# Mutating a nanobody against archaeal translation initiation factor 1A

The target is archaeal translation initiation factor 1A, possibly a single domain of it: MQRRSHKKKKTPEAPITRVRLPHEDEGEMFGIVAQLHGSNQIRIACADGQERMCRIPGKMRKRVWMRQNDLVIVKLWDFQPSKADVVWRFLGNQVEWLRRNGHLEGLSI

The starting nanobody, numbered sequentially rather than by an antibody scheme, is: QVQLVETGGGLVQPGGSLRLSCTASGFTSRYGIENWVRQAPGKGLEWLSGISVLYGITSYADSVKGRFTISRDNAKNTLYLQMNSLQPDDTAVYFCARTEFVFASGPTAKLEYWGQGTQVTVSS

Predicted starting complex, target first:
């Protein structure tokens, strides 16, 4: 498995070979952005079937523009799993990679 | 072919306990959510409890919280409902039901697949 997600090159040479996945043992799961509520709160439909109002951490808010129906990874709060933080947002080519590799089976996306 | 089969119903005295089982087969999604639902005579469906197959996160209706416990043995694809302190108004047909397509209906998951149900009767 190639490790090209962290390499910043002037000349991207290859298609995506690996995409970030949820660390399920650390309380991470896939989610779909359902509705945006201002600059730091997003309602997200999570892969465990629950909808959560999630935070966008400040570092991510500066780099990433979220839209309805974006695929994301959320991380549940350790002692309040009804809440979560967004930790990743997938781009369209990354979503296609996930789909082709079977990571989205059963999620209807 | 997908299938849910409940077992474990029966007659039990008030204050008693019963464990229901539901064996799932043919489902391919690891993101499934499995639920217990009951229907008392002449009443509508009442959702009782759910568990995420992958994450193990559980939820309960207030009416059964503290008395009923949902669990799943993923190696056996078997869902359980441990029912304690049963009373006559717990008499119902109990169904297991599964949501296979978590995001297809938005945040409110639909109960897409159902077993045939198992009768629980609480009577002296």
């Amino acid at each position: 498995m190639q490790r090209r997600s962290h390499k910043k090159k002037k000349t991207p040479e290859a298609p995506i070979t690996r995409v970030r996945l949820p660390h399920e043992d650390e309380g991470e799961m896939f989610g779909i952005v359902a509705q945006l509520h201002g600059s730091n709160q997003i309602r997200i439909a999570c892969a465990d079937g629950q909808e959560r109002m999630c935070r966008i951490p400040g570092k991510m808010r500066k780099r990433v523009w979220m839209r309805q129906n974006d695929l994301v990874i959320v991380k549940l709060w350790d002692f309040q799993p009804s809440k979560a933080d967004v930790v990743w947002r997938f781009l369209g080519n990354q979503v296609e990679w996930l789909r082709r590799n079977g990571h989205l089976e059963g999620l209807s996306i | 072919q997908v299938q849910l089969v409940e077992t474990g119903g029966g007659l039990v005295q008030p204050g008693g306990s019963l464990r229901l089982s539901c064996t799932a087969s043919g489902f391919t999604s690891r993101y499934g959510i499995e639920n217990w639902v009951r229907q008392a005579p002449g009443k509508g469906l009442e959702w009782l409890s759910g568990i995420s197959v992958l994450y193990g996160i559980t939820s309960y209706a207030d009416s059964v919280k503290g008395r009923f416990t949902i669990s799943r043995d993923n190696a056996k694809n078997t869902l359980y409902l441990q029912m304690n302190s049963l009373q006559p108004d717990d008499t119902a047909v109990y169904f297991c039901a599964r949501t296979e397509f978590v995001f297809a209906s938005g945040p409110t998951a639909k109960l897409e697949y159902w077993g045939q149900g198992t009768q629980v009767t609480v009577s002296s």

Every structure and outcome here comes from computation, and none from experiment.

## Step 1. Positions 54, 100 and 102

In the nanobody, mutating leucine 54 to arginine, glutamate 100 to serine and valine 102 to methionine ranks far lower than the start, which remains the parent sequence. Originally, Leu54 rests against target Glu24, Val102 meets target Ala47, and Glu100 grazes target Gly106. The variant cannot be placed reliably, so its contacts offer no explanation.

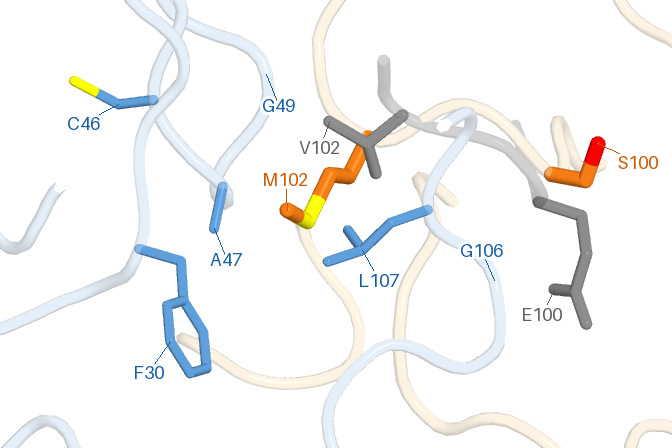
Valine 102 to methionine and glutamate 100 to serine near target Ala47 and Gly106, with old side chains gray, new ones orange and target residues blue. These views use one predicted model apiece and draw its polar contacts as dashes; the discussion ignores those that don't recur across predictions.

## Step 2. Positions 29, 54 and 104

Serine 29 to glycine, leucine 54 to valine and alanine 104 to proline come out far behind in the prediction. Ser29 and Ala104 only brush the target, and no dependable binding mode emerges without them and Leu54. Glycine loosens a backbone while proline restricts it, so altered loop shapes may contribute.

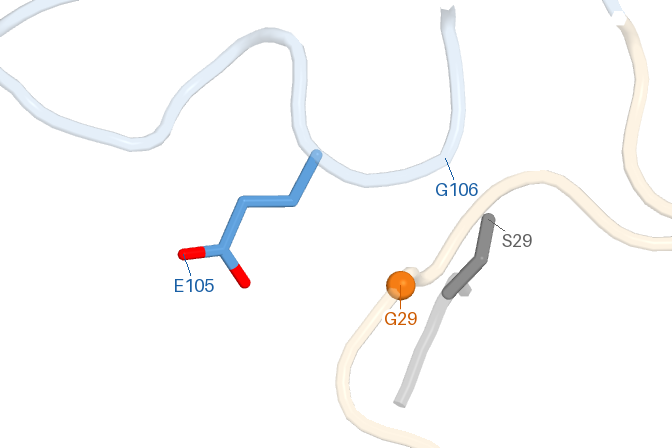
Serine 29 to glycine beside target Glu105 and Gly106.

## Step 3. Positions 104 and 107

Alanine 104 to threonine with proline 107 to glutamate is expected to hurt greatly. Binder Pro107 lies against target Glu51, so a glutamate here could bring like charges together. That is only an inference, because the variant's placement is uncertain.

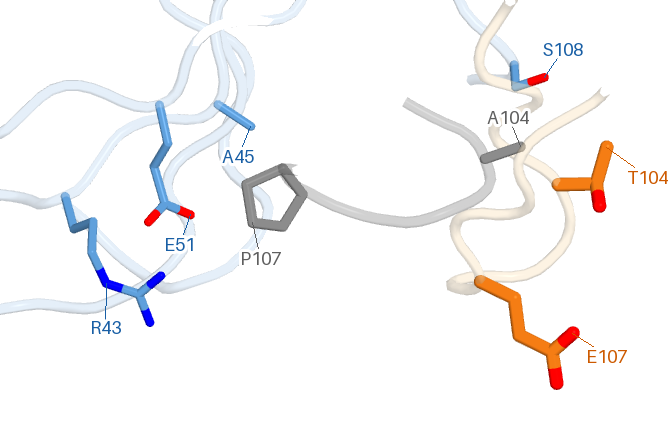
Proline 107 to glutamate and alanine 104 to threonine, overlaid on the parent's pose near target Glu51 and Ser108.

## Step 4. Positions 103 and 107

With phenylalanine 103 to alanine and proline 107 to serine, the design ranks far lower. The binder's Phe103 ring covers a largely nonpolar target patch that includes Ile32, Ala45, Cys46, Ala47, Leu107 and Ile109. Alanine offers much less surface, but with paired mutations and no trustworthy complex, the ring's share of the loss is unknown.

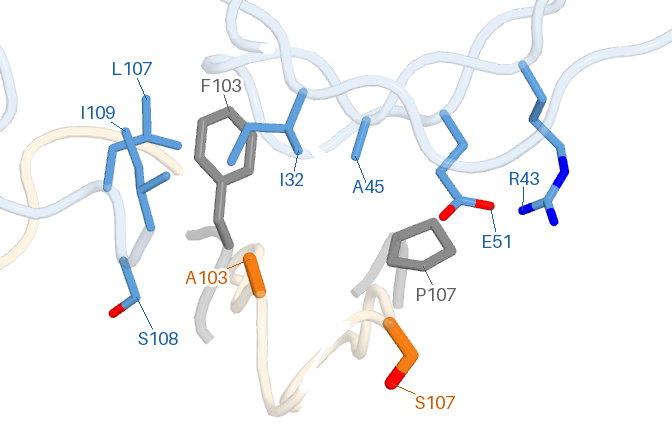
Phenylalanine 103 to alanine and proline 107 to serine near target Ile32, Glu51 and Leu107.

## Step 5. Positions 55 and 102

Tyrosine 55 to methionine and valine 102 to serine fall far behind in the prediction. Binder Tyr55 spans target Glu24, Met29, Ala47 and Asp48, and binder Val102 also meets Ala47. Removing a broad ring and a nonpolar neighbour may be why no convincing fit is found.

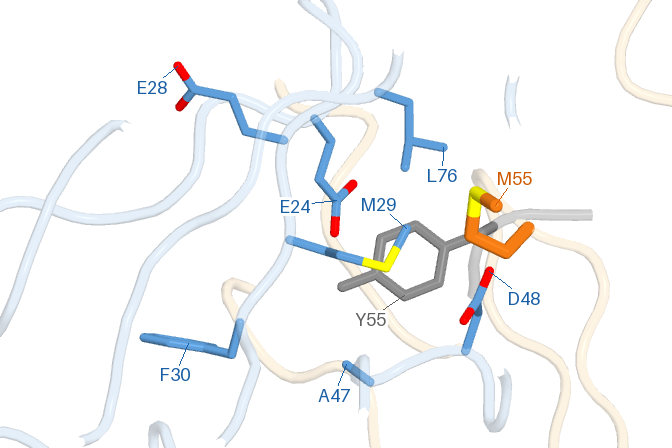
Tyrosine 55 to methionine among target Glu24, Met29, Ala47 and Asp48.

## Step 6. Positions 103, 105 and 107

Phenylalanine 103 to methionine, serine 105 to glycine and proline 107 to glycine are expected to hurt badly. Methionine keeps nonpolar character where the ring met the target, yet the complex is poorly defined. The glycines might leave this binding loop, CDR3, too flexible.

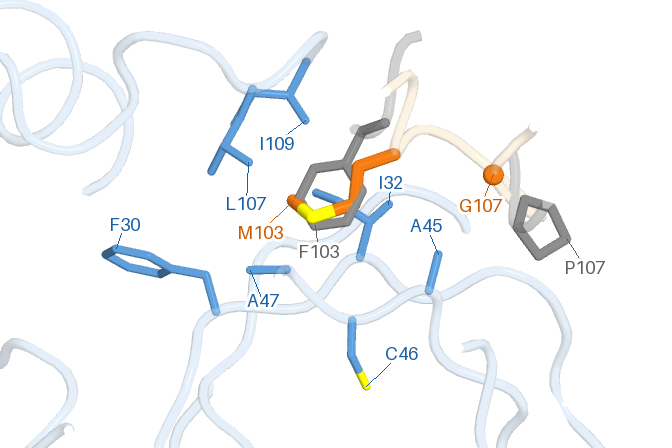
Phenylalanine 103 to methionine and proline 107 to glycine, with target Ile32, Ala45 and Leu107.

## Step 7. Positions 31, 57 and 107

The variant carrying tyrosine 31 to phenylalanine, isoleucine 57 to leucine and proline 107 to lysine ranks far lower. In the parent, Tyr31 sits against target Phe30, Ala47 and Leu107, and Ile57 against target Asp48. Without a reliable new structure, the missing hydroxyl, shifted branch and added charge all remain possible causes.

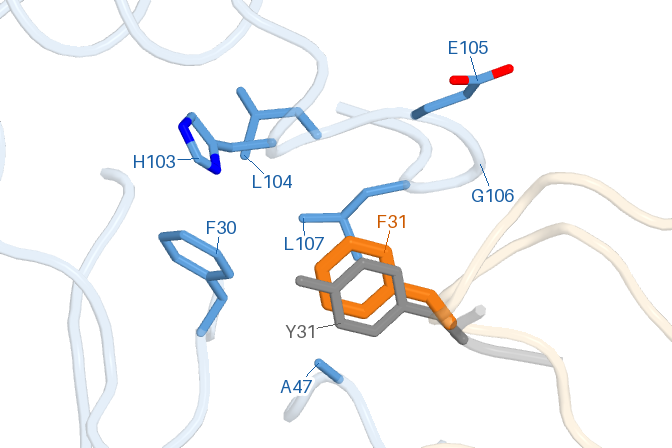
Tyrosine 31 to phenylalanine near target Phe30, Ala47 and Leu107.

## Step 8. Positions 57, 103 and 111

Isoleucine 57 to threonine, phenylalanine 103 to arginine and leucine 111 to methionine come out about level, and the parent sequence stays. Threonine is branched like isoleucine but carries a hydroxyl, and it hydrogen bonds to target Asp48 while touching target Gln50. Binder Arg103 only skims the target, and Met111 makes no lasting contact. The new bond, with another from binder Ser29 to the target's Glu105 backbone, may offset the ring's lost packing.

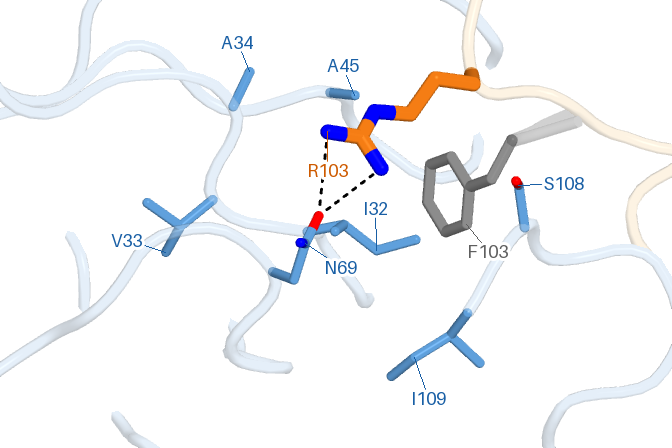
Phenylalanine 103 to arginine near target Ile32, Ala34 and Ala45.

## Step 9. Positions 33, 57 and 101

Isoleucine 33 to valine, isoleucine 57 to threonine and phenylalanine 101 to proline rank higher, and all enter the parent sequence. Binder Thr57 again hydrogen bonds to target Asp48, and the neighbouring Thr58 backbone bonds to target Gln50. Pro101 settles against target Gly49, whereas the phenylalanine only grazed target Gly106 and Ser108. The smaller Val33 eases away from target Asp48 and Gly49, and binder Val102 leaves target Ala47. A polar partner plausibly suits the aspartate, though no mutation is isolated.

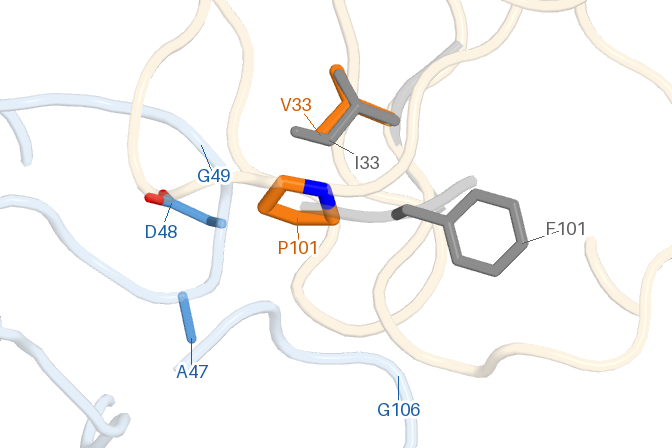
Phenylalanine 101 to proline and isoleucine 33 to valine near target Asp48 and Gly49, with the old binder overlaid on the new pose.

## Step 10. Positions 33, 57 and 104

Valine 33 to isoleucine, threonine 57 to isoleucine and alanine 104 to glycine land far behind the new parent in the prediction. Isoleucine's side chain cannot keep the hydrogen bond to target Asp48. Still, the start had both isoleucines and a defined pose, which this variant lacks, so their combination with binder Pro101 or Gly104 probably matters.

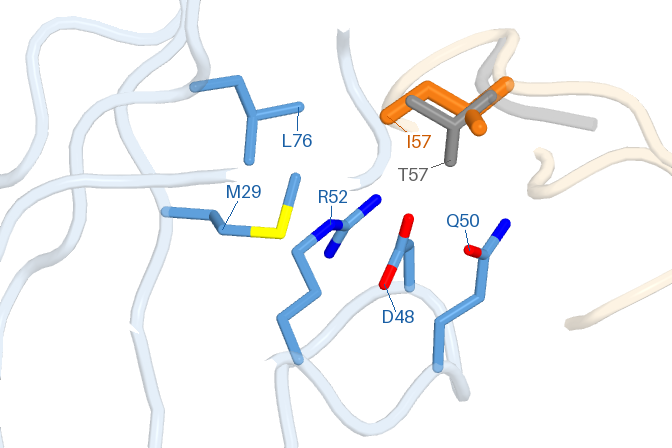
Threonine 57 to isoleucine beside target Asp48 and Gln50.

## Step 11. Positions 103, 105 and 111

Phenylalanine 103 to arginine, serine 105 to glycine and leucine 111 to methionine are expected to hurt. Arginine trades the ring's broad packing for glancing contact with target Ala45 and Ser108. Binder Gly105 brushes target Glu51, and binder Val102 gains contact with target Ile32 and Ala47. A charge seems ill suited to this nonpolar patch, and unlike in step 8, the parent already has Thr57, so it brings no offsetting gain.

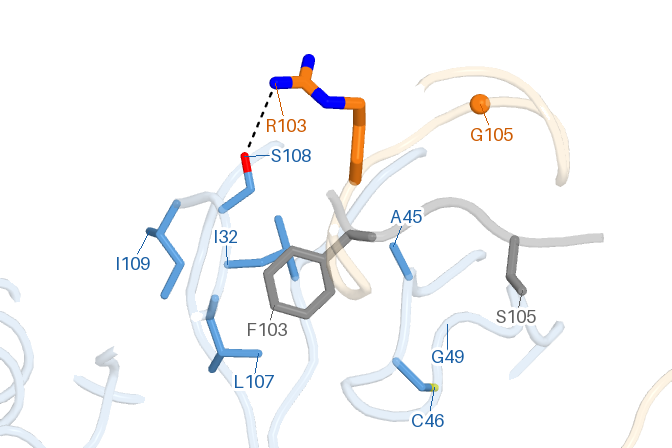
Phenylalanine 103 to arginine and serine 105 to glycine near target Ile32, Ala45 and Ser108.

## Step 12. Positions 52, 57 and 101

Mutating serine 52 to lysine, threonine 57 to leucine and proline 101 to alanine ranks far lower. In the parent, Ser52 and Thr57 both meet target Asp48, and Pro101 meets target Gly49. Lysine could in principle pair with the aspartate, but no credible complex results, perhaps through crowding or loss of the threonine's hydrogen bond.

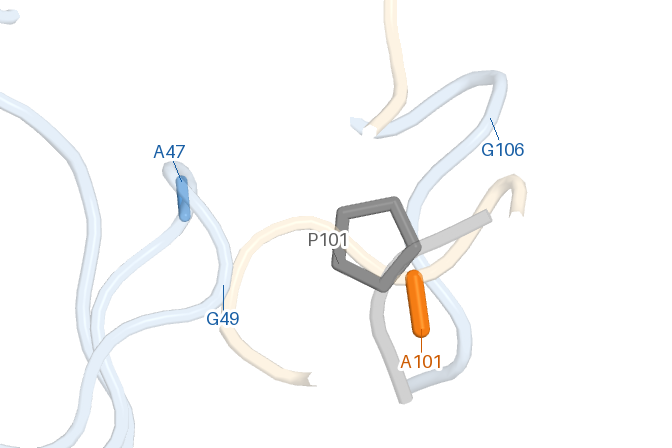
Proline 101 to alanine, overlaid on the parent's pose near target Ala47, Gly49 and Gly106.

## Step 13. Positions 54, 100 and 102

Leucine 54 to arginine, glutamate 100 to serine and valine 102 to methionine come out ahead in the prediction and are carried forward. Arg54 forms a salt bridge with target Glu24, which leucine hardly reached. Binder Tyr55 gains a hydrogen bond to that glutamate, while binder Arg30 loses its bridge to it. The longer Met102 reaches target Leu107, a good nonpolar match, and binder Ser100 has no steady partner.

These same mutations rank far lower in step 1. Their effect therefore depends on the background, which now includes Val33, Thr57 and Pro101.

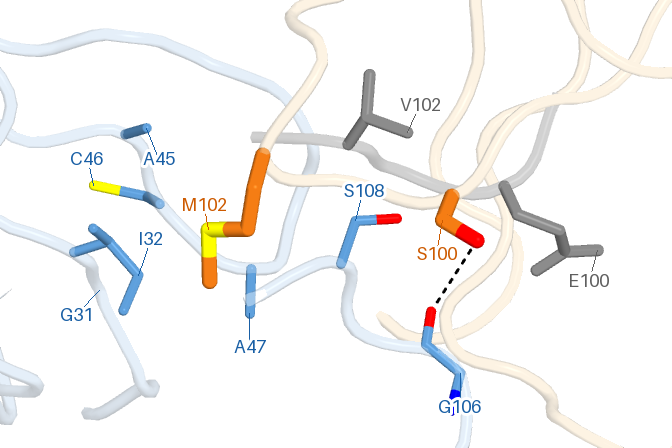
Valine 102 to methionine and glutamate 100 to serine near target Ile32, Ala47 and Gly106.

## Step 14. Positions 28, 52 and 57

Threonine 28 to arginine, serine 52 to arginine and threonine 57 to lysine are expected to hurt severely. Binder Thr28 has no stable contact, but Ser52 and Thr57 fit against target Asp48. The variant finds no clear placement, suggesting that compact size matters more here than opposite charge.

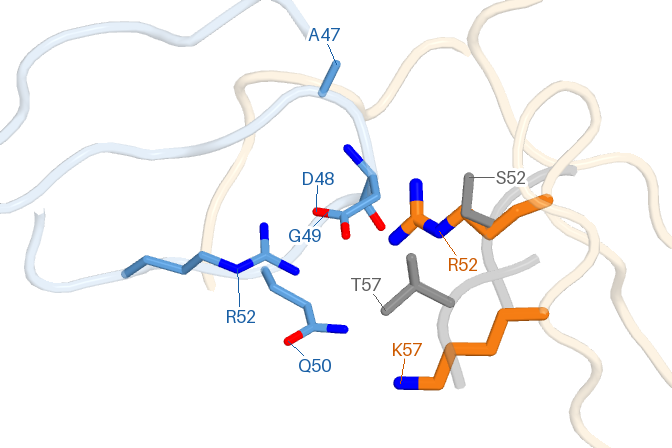
Serine 52 to arginine and threonine 57 to lysine around target Asp48 and Gln50.

## Step 15. Positions 52, 55 and 105

The prediction puts serine 52 to alanine, tyrosine 55 to arginine and serine 105 to glutamine far behind. Binder Tyr55 both hydrogen bonds to target Glu24 and lies across target Met29, Ala47 and Asp48. Arginine may not reproduce that double role, although the modelled complex is too uncertain to tell.

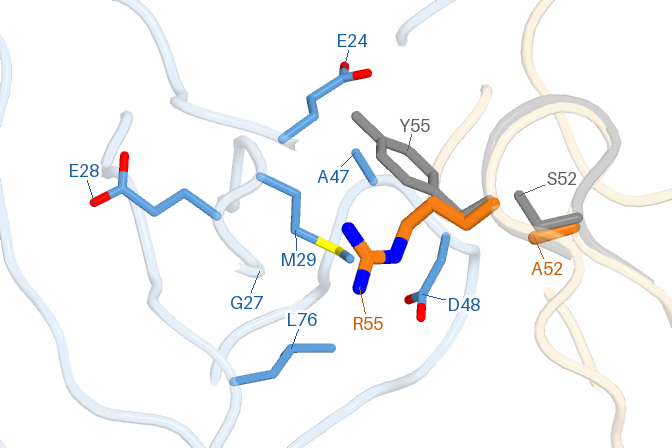
Tyrosine 55 to arginine and serine 52 to alanine, overlaid on the parent's pose near target Glu24, Met29 and Asp48.

## Step 16. Positions 102 and 107

Methionine 102 to valine with proline 107 to glycine ranks lower. Valine gives up target Leu107 and merely grazes target Ala45, and the hydrogen bonds from binder Ser29 and Tyr55 disappear. Shorter reach is a plausible cause in this background, though glycine could alter the loop without touching the target.

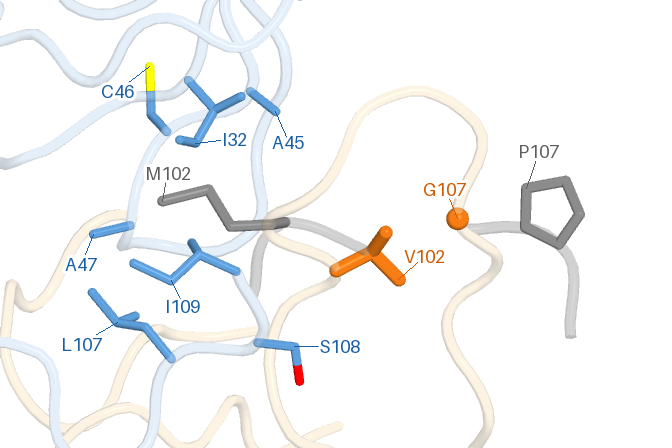
Methionine 102 to valine and proline 107 to glycine, with target Ala45 and Leu107.

## Step 17. Positions 34 and 107

Glutamate 34 to methionine and proline 107 to aspartate are expected to help, and both are kept. Neither position holds a steady target contact before or after, so the effect is presumably indirect. Binder Tyr31 gains packing against target Phe30 and a backbone-to-backbone hydrogen bond with target Glu105, as binder Ser29 loses its own bond there. Binder Ser100 now bonds to the backbone of target Leu107.

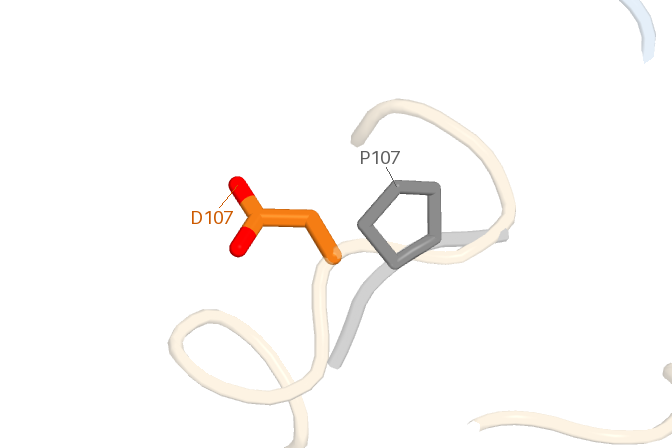
Proline 107 to aspartate, with the old binder overlaid on the new pose and no target residue close enough to draw.

## What the predictions favor

The best design comes from step 17 and ranks far above the start. It carries Val33, Met34, Arg54, Thr57, Ser100, Pro101, Met102 and Asp107, and its interface is modelled with confidence.

Final sequence: QVQLVETGGGLVQPGGSLRLSCTASGFTSRYGVMNWVRQAPGKGLEWLSGISVRYGTTSYADSVKGRFTISRDNAKNTLYLQMNSLQPDDTAVYFCARTSPMFASGDTAKLEYWGQGTQVTVSS

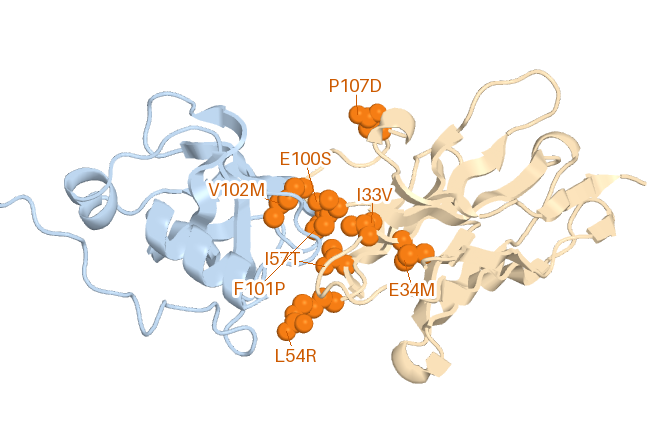
The final complex, with the target pale blue, the binder pale orange and side chains that differ from the start as orange spheres.

At the target's acidic residues, the predictions favor binder Arg54 and Tyr55 against Glu24, and small hydroxyl-bearing side chains, binder Ser52 and Thr57, against Asp48. The target's nonpolar patch around Ile32, Ala45, Ala47 and Leu107 calls for hydrophobic cover. In the final model, binder Met102 supplies this in place of Phe103, flanked by Pro101 and Tyr31. Binder Tyr31, Ser100 and Ser105 add hydrogen bonds to the target's backbone.

The predictions disfavor long, charged side chains at binder positions 52 and 57, replacement of Tyr55, and extra glycines in CDR3. Each preference comes from mutations made in combination and may shift with the parent sequence.